The site poses a mixed chemical problem. The target, a bacterial hemerythrin, presents greasy methionine and leucine side chains on its helices, beside loops rich in proline and glycine. A partner must cover the nonpolar patches while satisfying the exposed backbone and charged groups around them.

Target sequence: MNITQALVDHHGVLRQLFEQSKTNIAVADDFIRHLTVHHTMEEKYFYDILEGEAQAHKKALEAVNEHHIIEMIIKDLQRFPRDHENFAIKVESLGEYTTHHLDEEETVIFPMAEQLLPPENQATLGTLFAQAKTMLLGITLPPVPGKAGSKAGKALIGAKKKEAPVKPAAVETRTLPPDLGIGSLRK

Starting design, a 64-residue helical minibinder: QTYLEVIEKEFDPFFKYVKIKYKDEEEIQKAMQNFIDAVNEFLKTEPSIEEFKIFLEELTSQYQ

Every structure and binding effect here is computed, not measured. All substitutions are in the binder, and each variant is built on and compared with the running best, initially the starting design.

## Positions 12 and 51

Problem: Should we expect aspartate 12 to tyrosine with glutamate 51 to glutamine to boost binding?

Solution: No, a decline is predicted. In helix 1, Asp12 forms a salt bridge with target Lys44 and a hydrogen bond to Tyr45; tyrosine trades these for target Leu128. In helix 3, Gln51 loses the hydrogen bond to target Gly149 as the binder shifts. Either polar loss could be responsible.

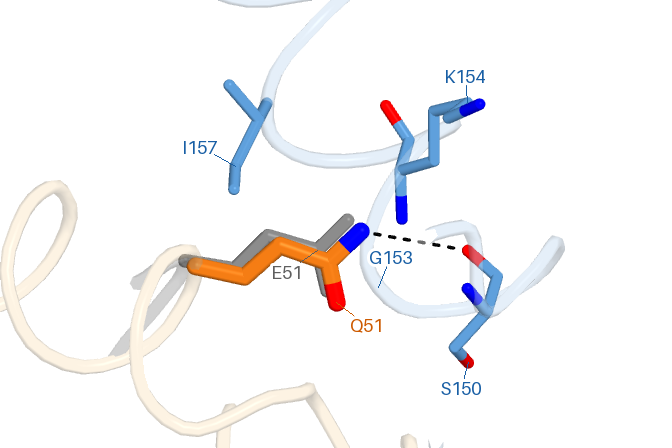
Glutamate 51 to glutamine near target Ser150, Gly153 and Ile157, with the old side chain gray, the new one orange and target residues blue. Here and below, any dashes link polar atoms that lie close in one sampled model; the description keeps to bonds found in a majority of the models.

## Positions 14 and 16

Problem: Does phenylalanine 14 to tyrosine with lysine 16 to glutamate strengthen the hold?

Solution: No, predicted binding is much weaker. In helix 1, Phe14 rests on target Met135 and Lys16 on target Pro177. The variant cannot be placed reliably, so whether the added hydroxyl or the reversed charge matters is unknown.

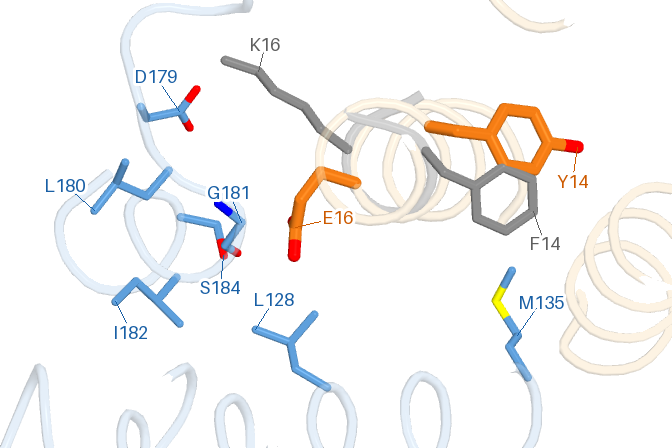
Phenylalanine 14 to tyrosine and lysine 16 to glutamate near target Met135, Asp179 and Leu180.

## Position 55

Problem: Is binding preserved with phenylalanine 55 to tryptophan?

Solution: No, it is predicted to fall. Phe55 in helix 3 lies against target Leu156, whereas tryptophan meets target Pro177 in a rearranged complex. Binder Ile36 also leaves target Ile139. The larger ring may not fit the original seat.

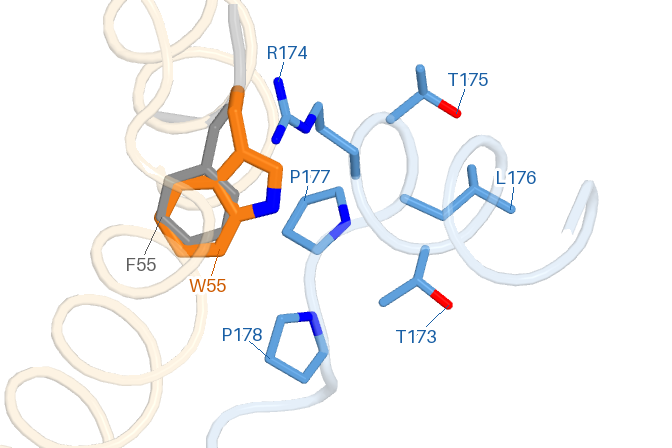
Phenylalanine 55 to tryptophan near target Leu176, Pro177 and Pro178.

## Positions 3 and 49

Problem: Does tyrosine 3 to asparagine with isoleucine 49 to methionine make a better binder?

Solution: No, a far worse one is predicted. Tyr3 in helix 1 covers target Pro142 and Pro145 and hydrogen-bonds to the Gly146 backbone; Ile49 in helix 3 also meets target Pro145. No dependable arrangement emerges, perhaps because both supports for this loop change together.

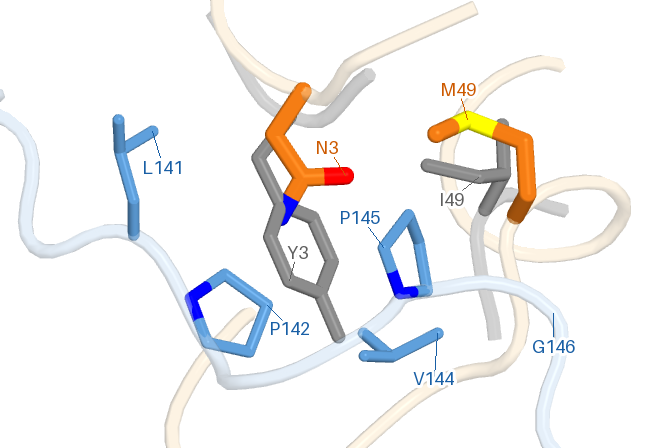
Tyrosine 3 to asparagine and isoleucine 49 to methionine near target Pro142, Pro145 and Gly146.

## Positions 8 and 12

Problem: Does glutamate 8 to aspartate with aspartate 12 to tyrosine loosen the hold?

Solution: Yes, a sharp loss is predicted, and the binder's placement becomes uncertain. Glu8 in helix 1 only grazes target Thr40, Met41 and Lys44. Losing Asp12's salt bridge is again a suspect, though that substitution is never tested alone.

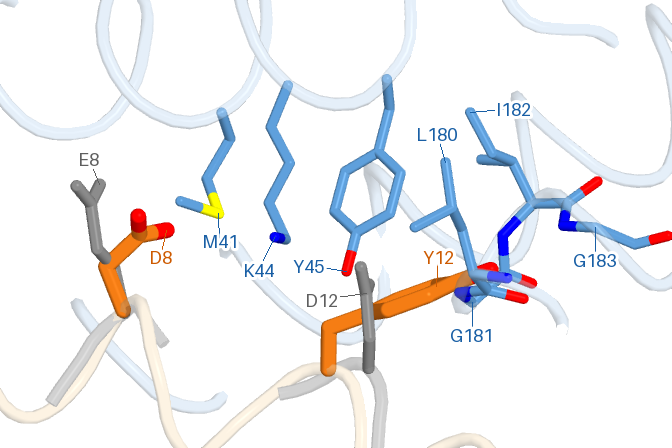
Glutamate 8 to aspartate and aspartate 12 to tyrosine near target Met41, Lys44 and Tyr45.

## Positions 51 and 54

Problem: Is glutamate 51 to glycine with isoleucine 54 to valine likely to harm binding?

Solution: Yes, severe harm is predicted, with no trustworthy structure. Glycine removes the side chain that hydrogen-bonds to target Gly149 and Ser150 and may destabilize helix 3. Valine shortens the reach toward target Leu156, which could also contribute.

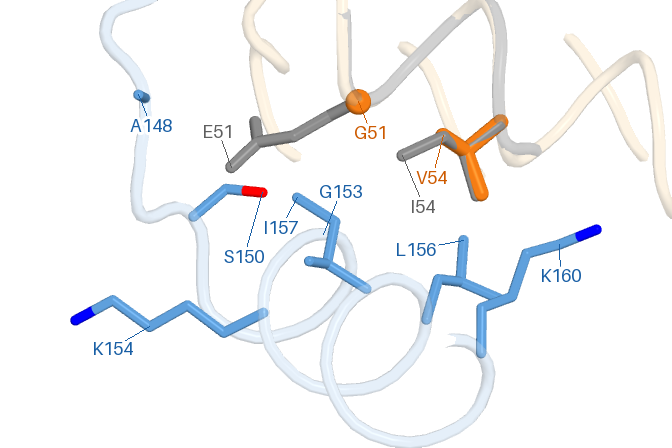
Glutamate 51 to glycine and isoleucine 54 to valine near target Ser150, Gly153 and Leu156.

## Positions 19 and 36

Problem: Should we expect lysine 19 to isoleucine with isoleucine 36 to leucine to boost binding?

Solution: No, expect a steep decline. Ile19 in helix 1 firms up a faint contact with target Leu128, but Leu36 in helix 2 loses target Met135. As the binder moves, its Leu4, Phe11 and Phe15 also lose nonpolar contacts, apparently outweighing the gains.

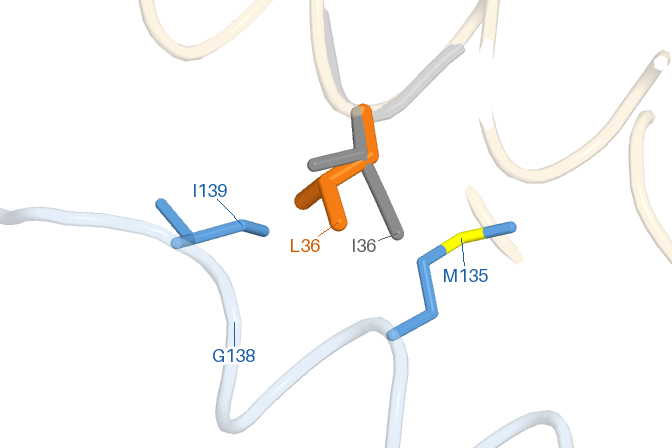
Isoleucine 36 to leucine near target Met135, Gly138 and Ile139.

## Positions 36 and 48

Problem: Does isoleucine 36 to methionine with serine 48 to tyrosine strengthen the hold?

Solution: No, predicted binding is far weaker. Ile36 nestles against target Met135, Gly138 and Ile139, and Ser48, in a binder loop, touches target Ala148. Either longer side chain might crowd its site, but the modelled complex is too uncertain to tell.

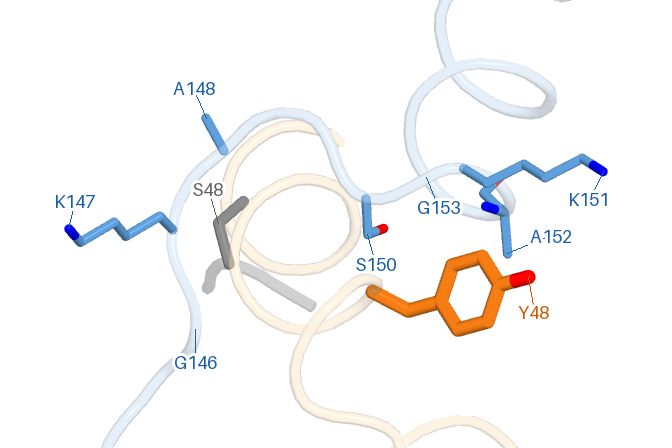
Serine 48 to tyrosine near target Gly146, Lys147 and Ala148.

## Position 3

Problem: Is binding preserved with tyrosine 3 to phenylalanine?

Solution: No, it is predicted to drop greatly, and no reliable placement remains. Only a hydroxyl is removed, suggesting that the hydrogen bond to the target's Gly146 backbone matters beyond the ring's contact with the prolines.

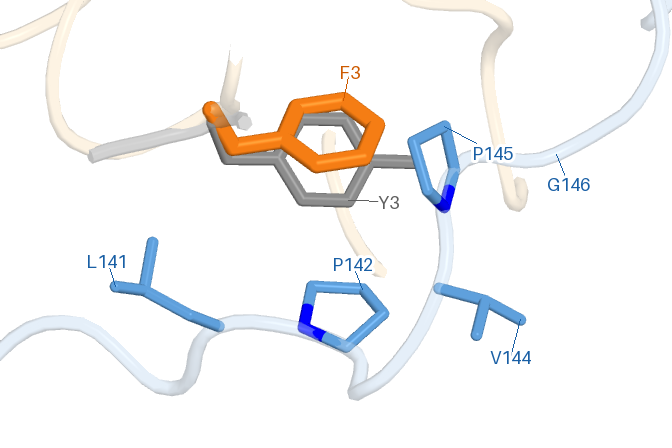
Tyrosine 3 to phenylalanine near target Pro142, Pro145 and Gly146.

## Position 55

Problem: Does phenylalanine 55 to isoleucine make a better binder?

Solution: No, the prediction is much worse, with the docking unresolved. Isoleucine is still nonpolar, but smaller and branched. Since tryptophan also falls short, phenylalanine's particular size and shape probably matter, against target Leu156 or within the binder itself.

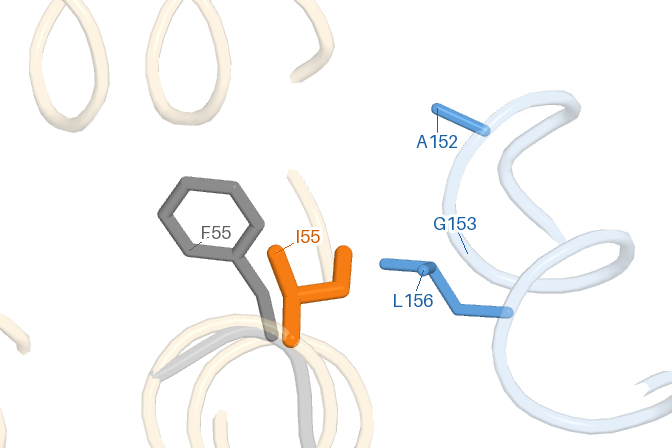
Phenylalanine 55 to isoleucine near target Ala152, Gly153 and Leu156.

## Position 51

Problem: Does glutamate 51 to methionine loosen the hold?

Solution: Yes, the predicted hold is greatly reduced, and the complex is poorly defined. Methionine has similar length but cannot replace the hydrogen bonds to target Gly149 and Ser150. A preference for carboxylate here would also fit the glutamine and glycine variants.

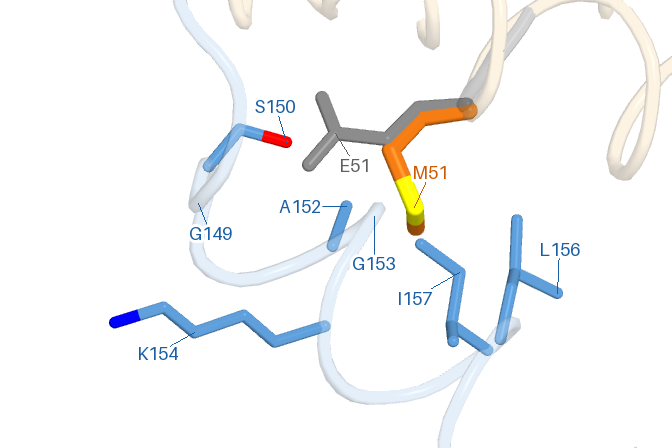
Glutamate 51 to methionine near target Gly149, Ser150 and Gly153.

## Positions 35 and 48

Problem: Is phenylalanine 35 to methionine with serine 48 to leucine likely to harm binding?

Solution: Yes, heavy harm is predicted, leaving no credible arrangement. Helix 2 gives up a rigid ring against target Met135, and the loop gains bulk beside target Ala148. Both variants that enlarge Ser48 fare badly, but neither isolates it.

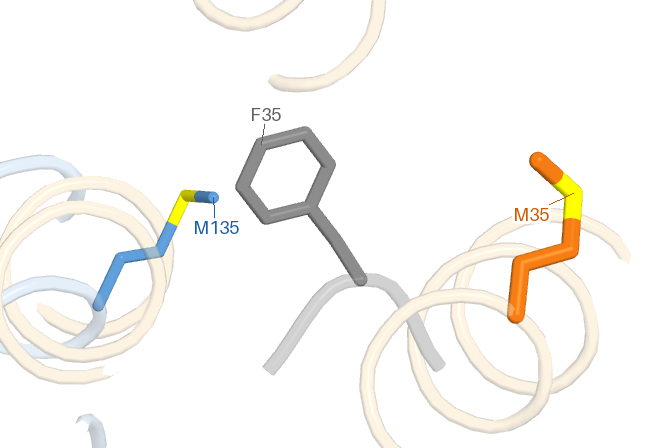
Phenylalanine 35 to methionine near target Met135.

## Positions 8 and 46

Problem: Should we expect glutamate 8 to asparagine with glutamate 46 to lysine to boost binding?

Solution: No, expect a large decline. Both positions only brush the target before and after, so their own contacts do not explain it. The binder does shift, with its Leu4 leaving target Leu136 and its Phe11 leaving target Met41.

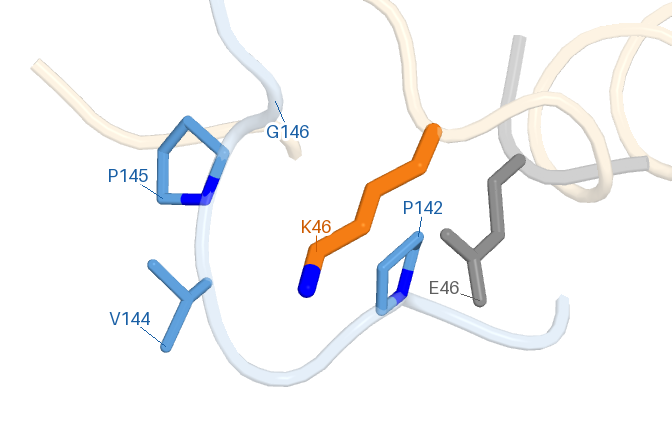
Glutamate 46 to lysine near target Pro142, Pro145 and Gly146.

## Positions 16 and 58

Problem: Does lysine 16 to alanine with glutamate 58 to valine strengthen the hold?

Solution: Yes, predicted binding is stronger, and this variant becomes the running best. The binder resettles, with Ala16 meeting target Pro178 instead of Pro177 and Ile20 reaching target Leu176. In helix 3, Val58 lies against target Lys160, which glutamate only skimmed. Nonpolar groups plausibly suit proline rings and lysine's hydrocarbon stem, though neither substitution can be credited alone.

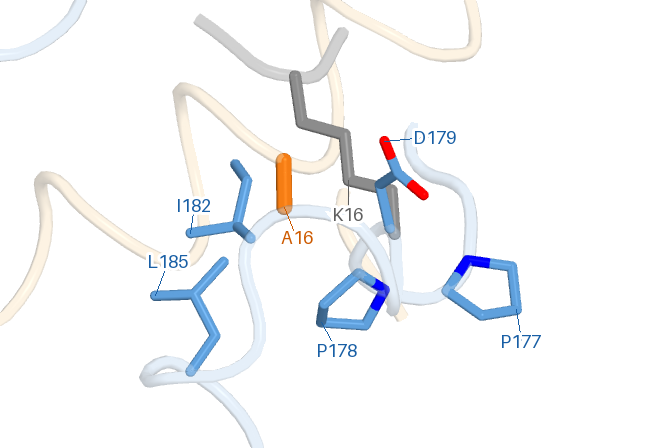
Lysine 16 to alanine near target Pro177, Pro178 and Asp179.

## Positions 13 and 15

Problem: Is binding preserved with proline 13 to lysine and phenylalanine 15 to leucine?

Solution: Preserved and improved, by prediction, so both join the running best. Pro13 has no consistent contact in the previous design, whereas Lys13 reaches target Pro177. Leu15 keeps target Leu128 and Gln131 but gives up Ala132 and Met135. The binder adjusts, bringing its Tyr17 to target Pro177 and its Glu8 backbone into a hydrogen bond with target Lys44. Removing proline may regularize helix 1, but the two effects are not separated.

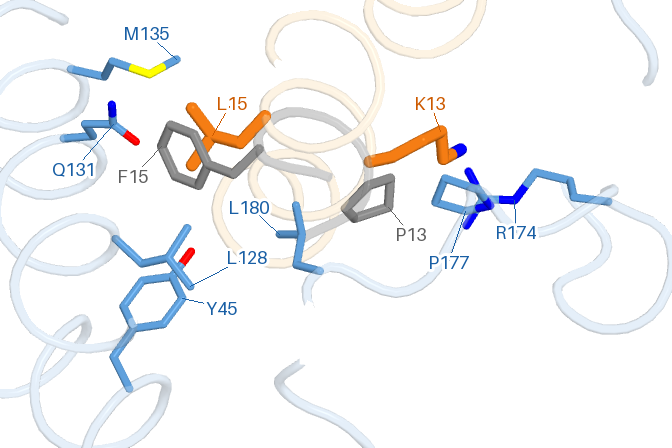
Proline 13 to lysine and phenylalanine 15 to leucine near target Leu128, Gln131 and Pro177.

## Position 36

Problem: Does isoleucine 36 to valine make a better binder?

Solution: Yes, it is predicted to, and it is kept. Valine retains target Met135, Gly138 and Ile139, while binder Phe55 regains target Leu156. A compact, beta-branched side chain may sit more easily here, consistent with the leucine and methionine variants, although those carry second substitutions.

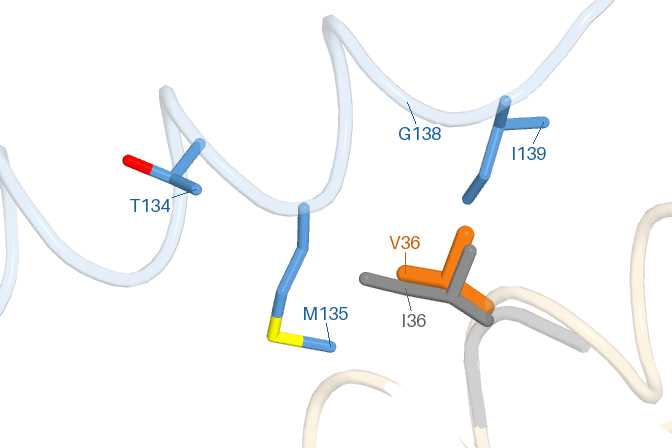
Isoleucine 36 to valine near target Met135, Gly138 and Ile139.

## What the target wants

The overall best carries Lys13, Leu15, Ala16, Val36 and Val58. Its interface is confidently modelled, and its predicted binding is far better than the starting design's.

Final design: QTYLEVIEKEFDKFLAYVKIKYKDEEEIQKAMQNFVDAVNEFLKTEPSIEEFKIFLEVLTSQYQ

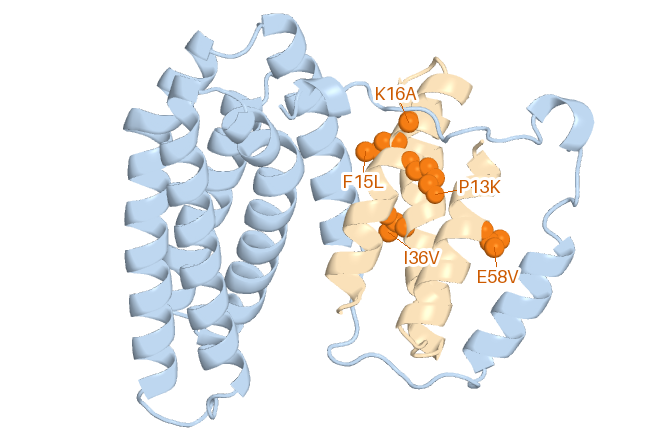
The whole final complex, with the target pale blue, the binder pale orange and side chains that differ from the start as orange spheres.

The predictions favor a nonpolar center, with binder Phe11, Phe14, Phe35 and a compact Val36 around target Met135, and Ile54 and Phe55 against target Leu156. They also favor polar anchors: Tyr3 with its hydroxyl at the target's Gly146 backbone, Glu51 at target Gly149 and, less certainly, Asp12 at target Lys44 and Tyr45. Paired substitutions support lysine at binder position 13 with leucine at 15, and small nonpolar residues at 16 and 58.

The predictions argue against stripping the hydrogen-bonding groups from binder positions 3 and 51 or resizing Phe55. More tentatively, they discourage replacing Glu8 or Asp12 and putting longer side chains at 36 or 48.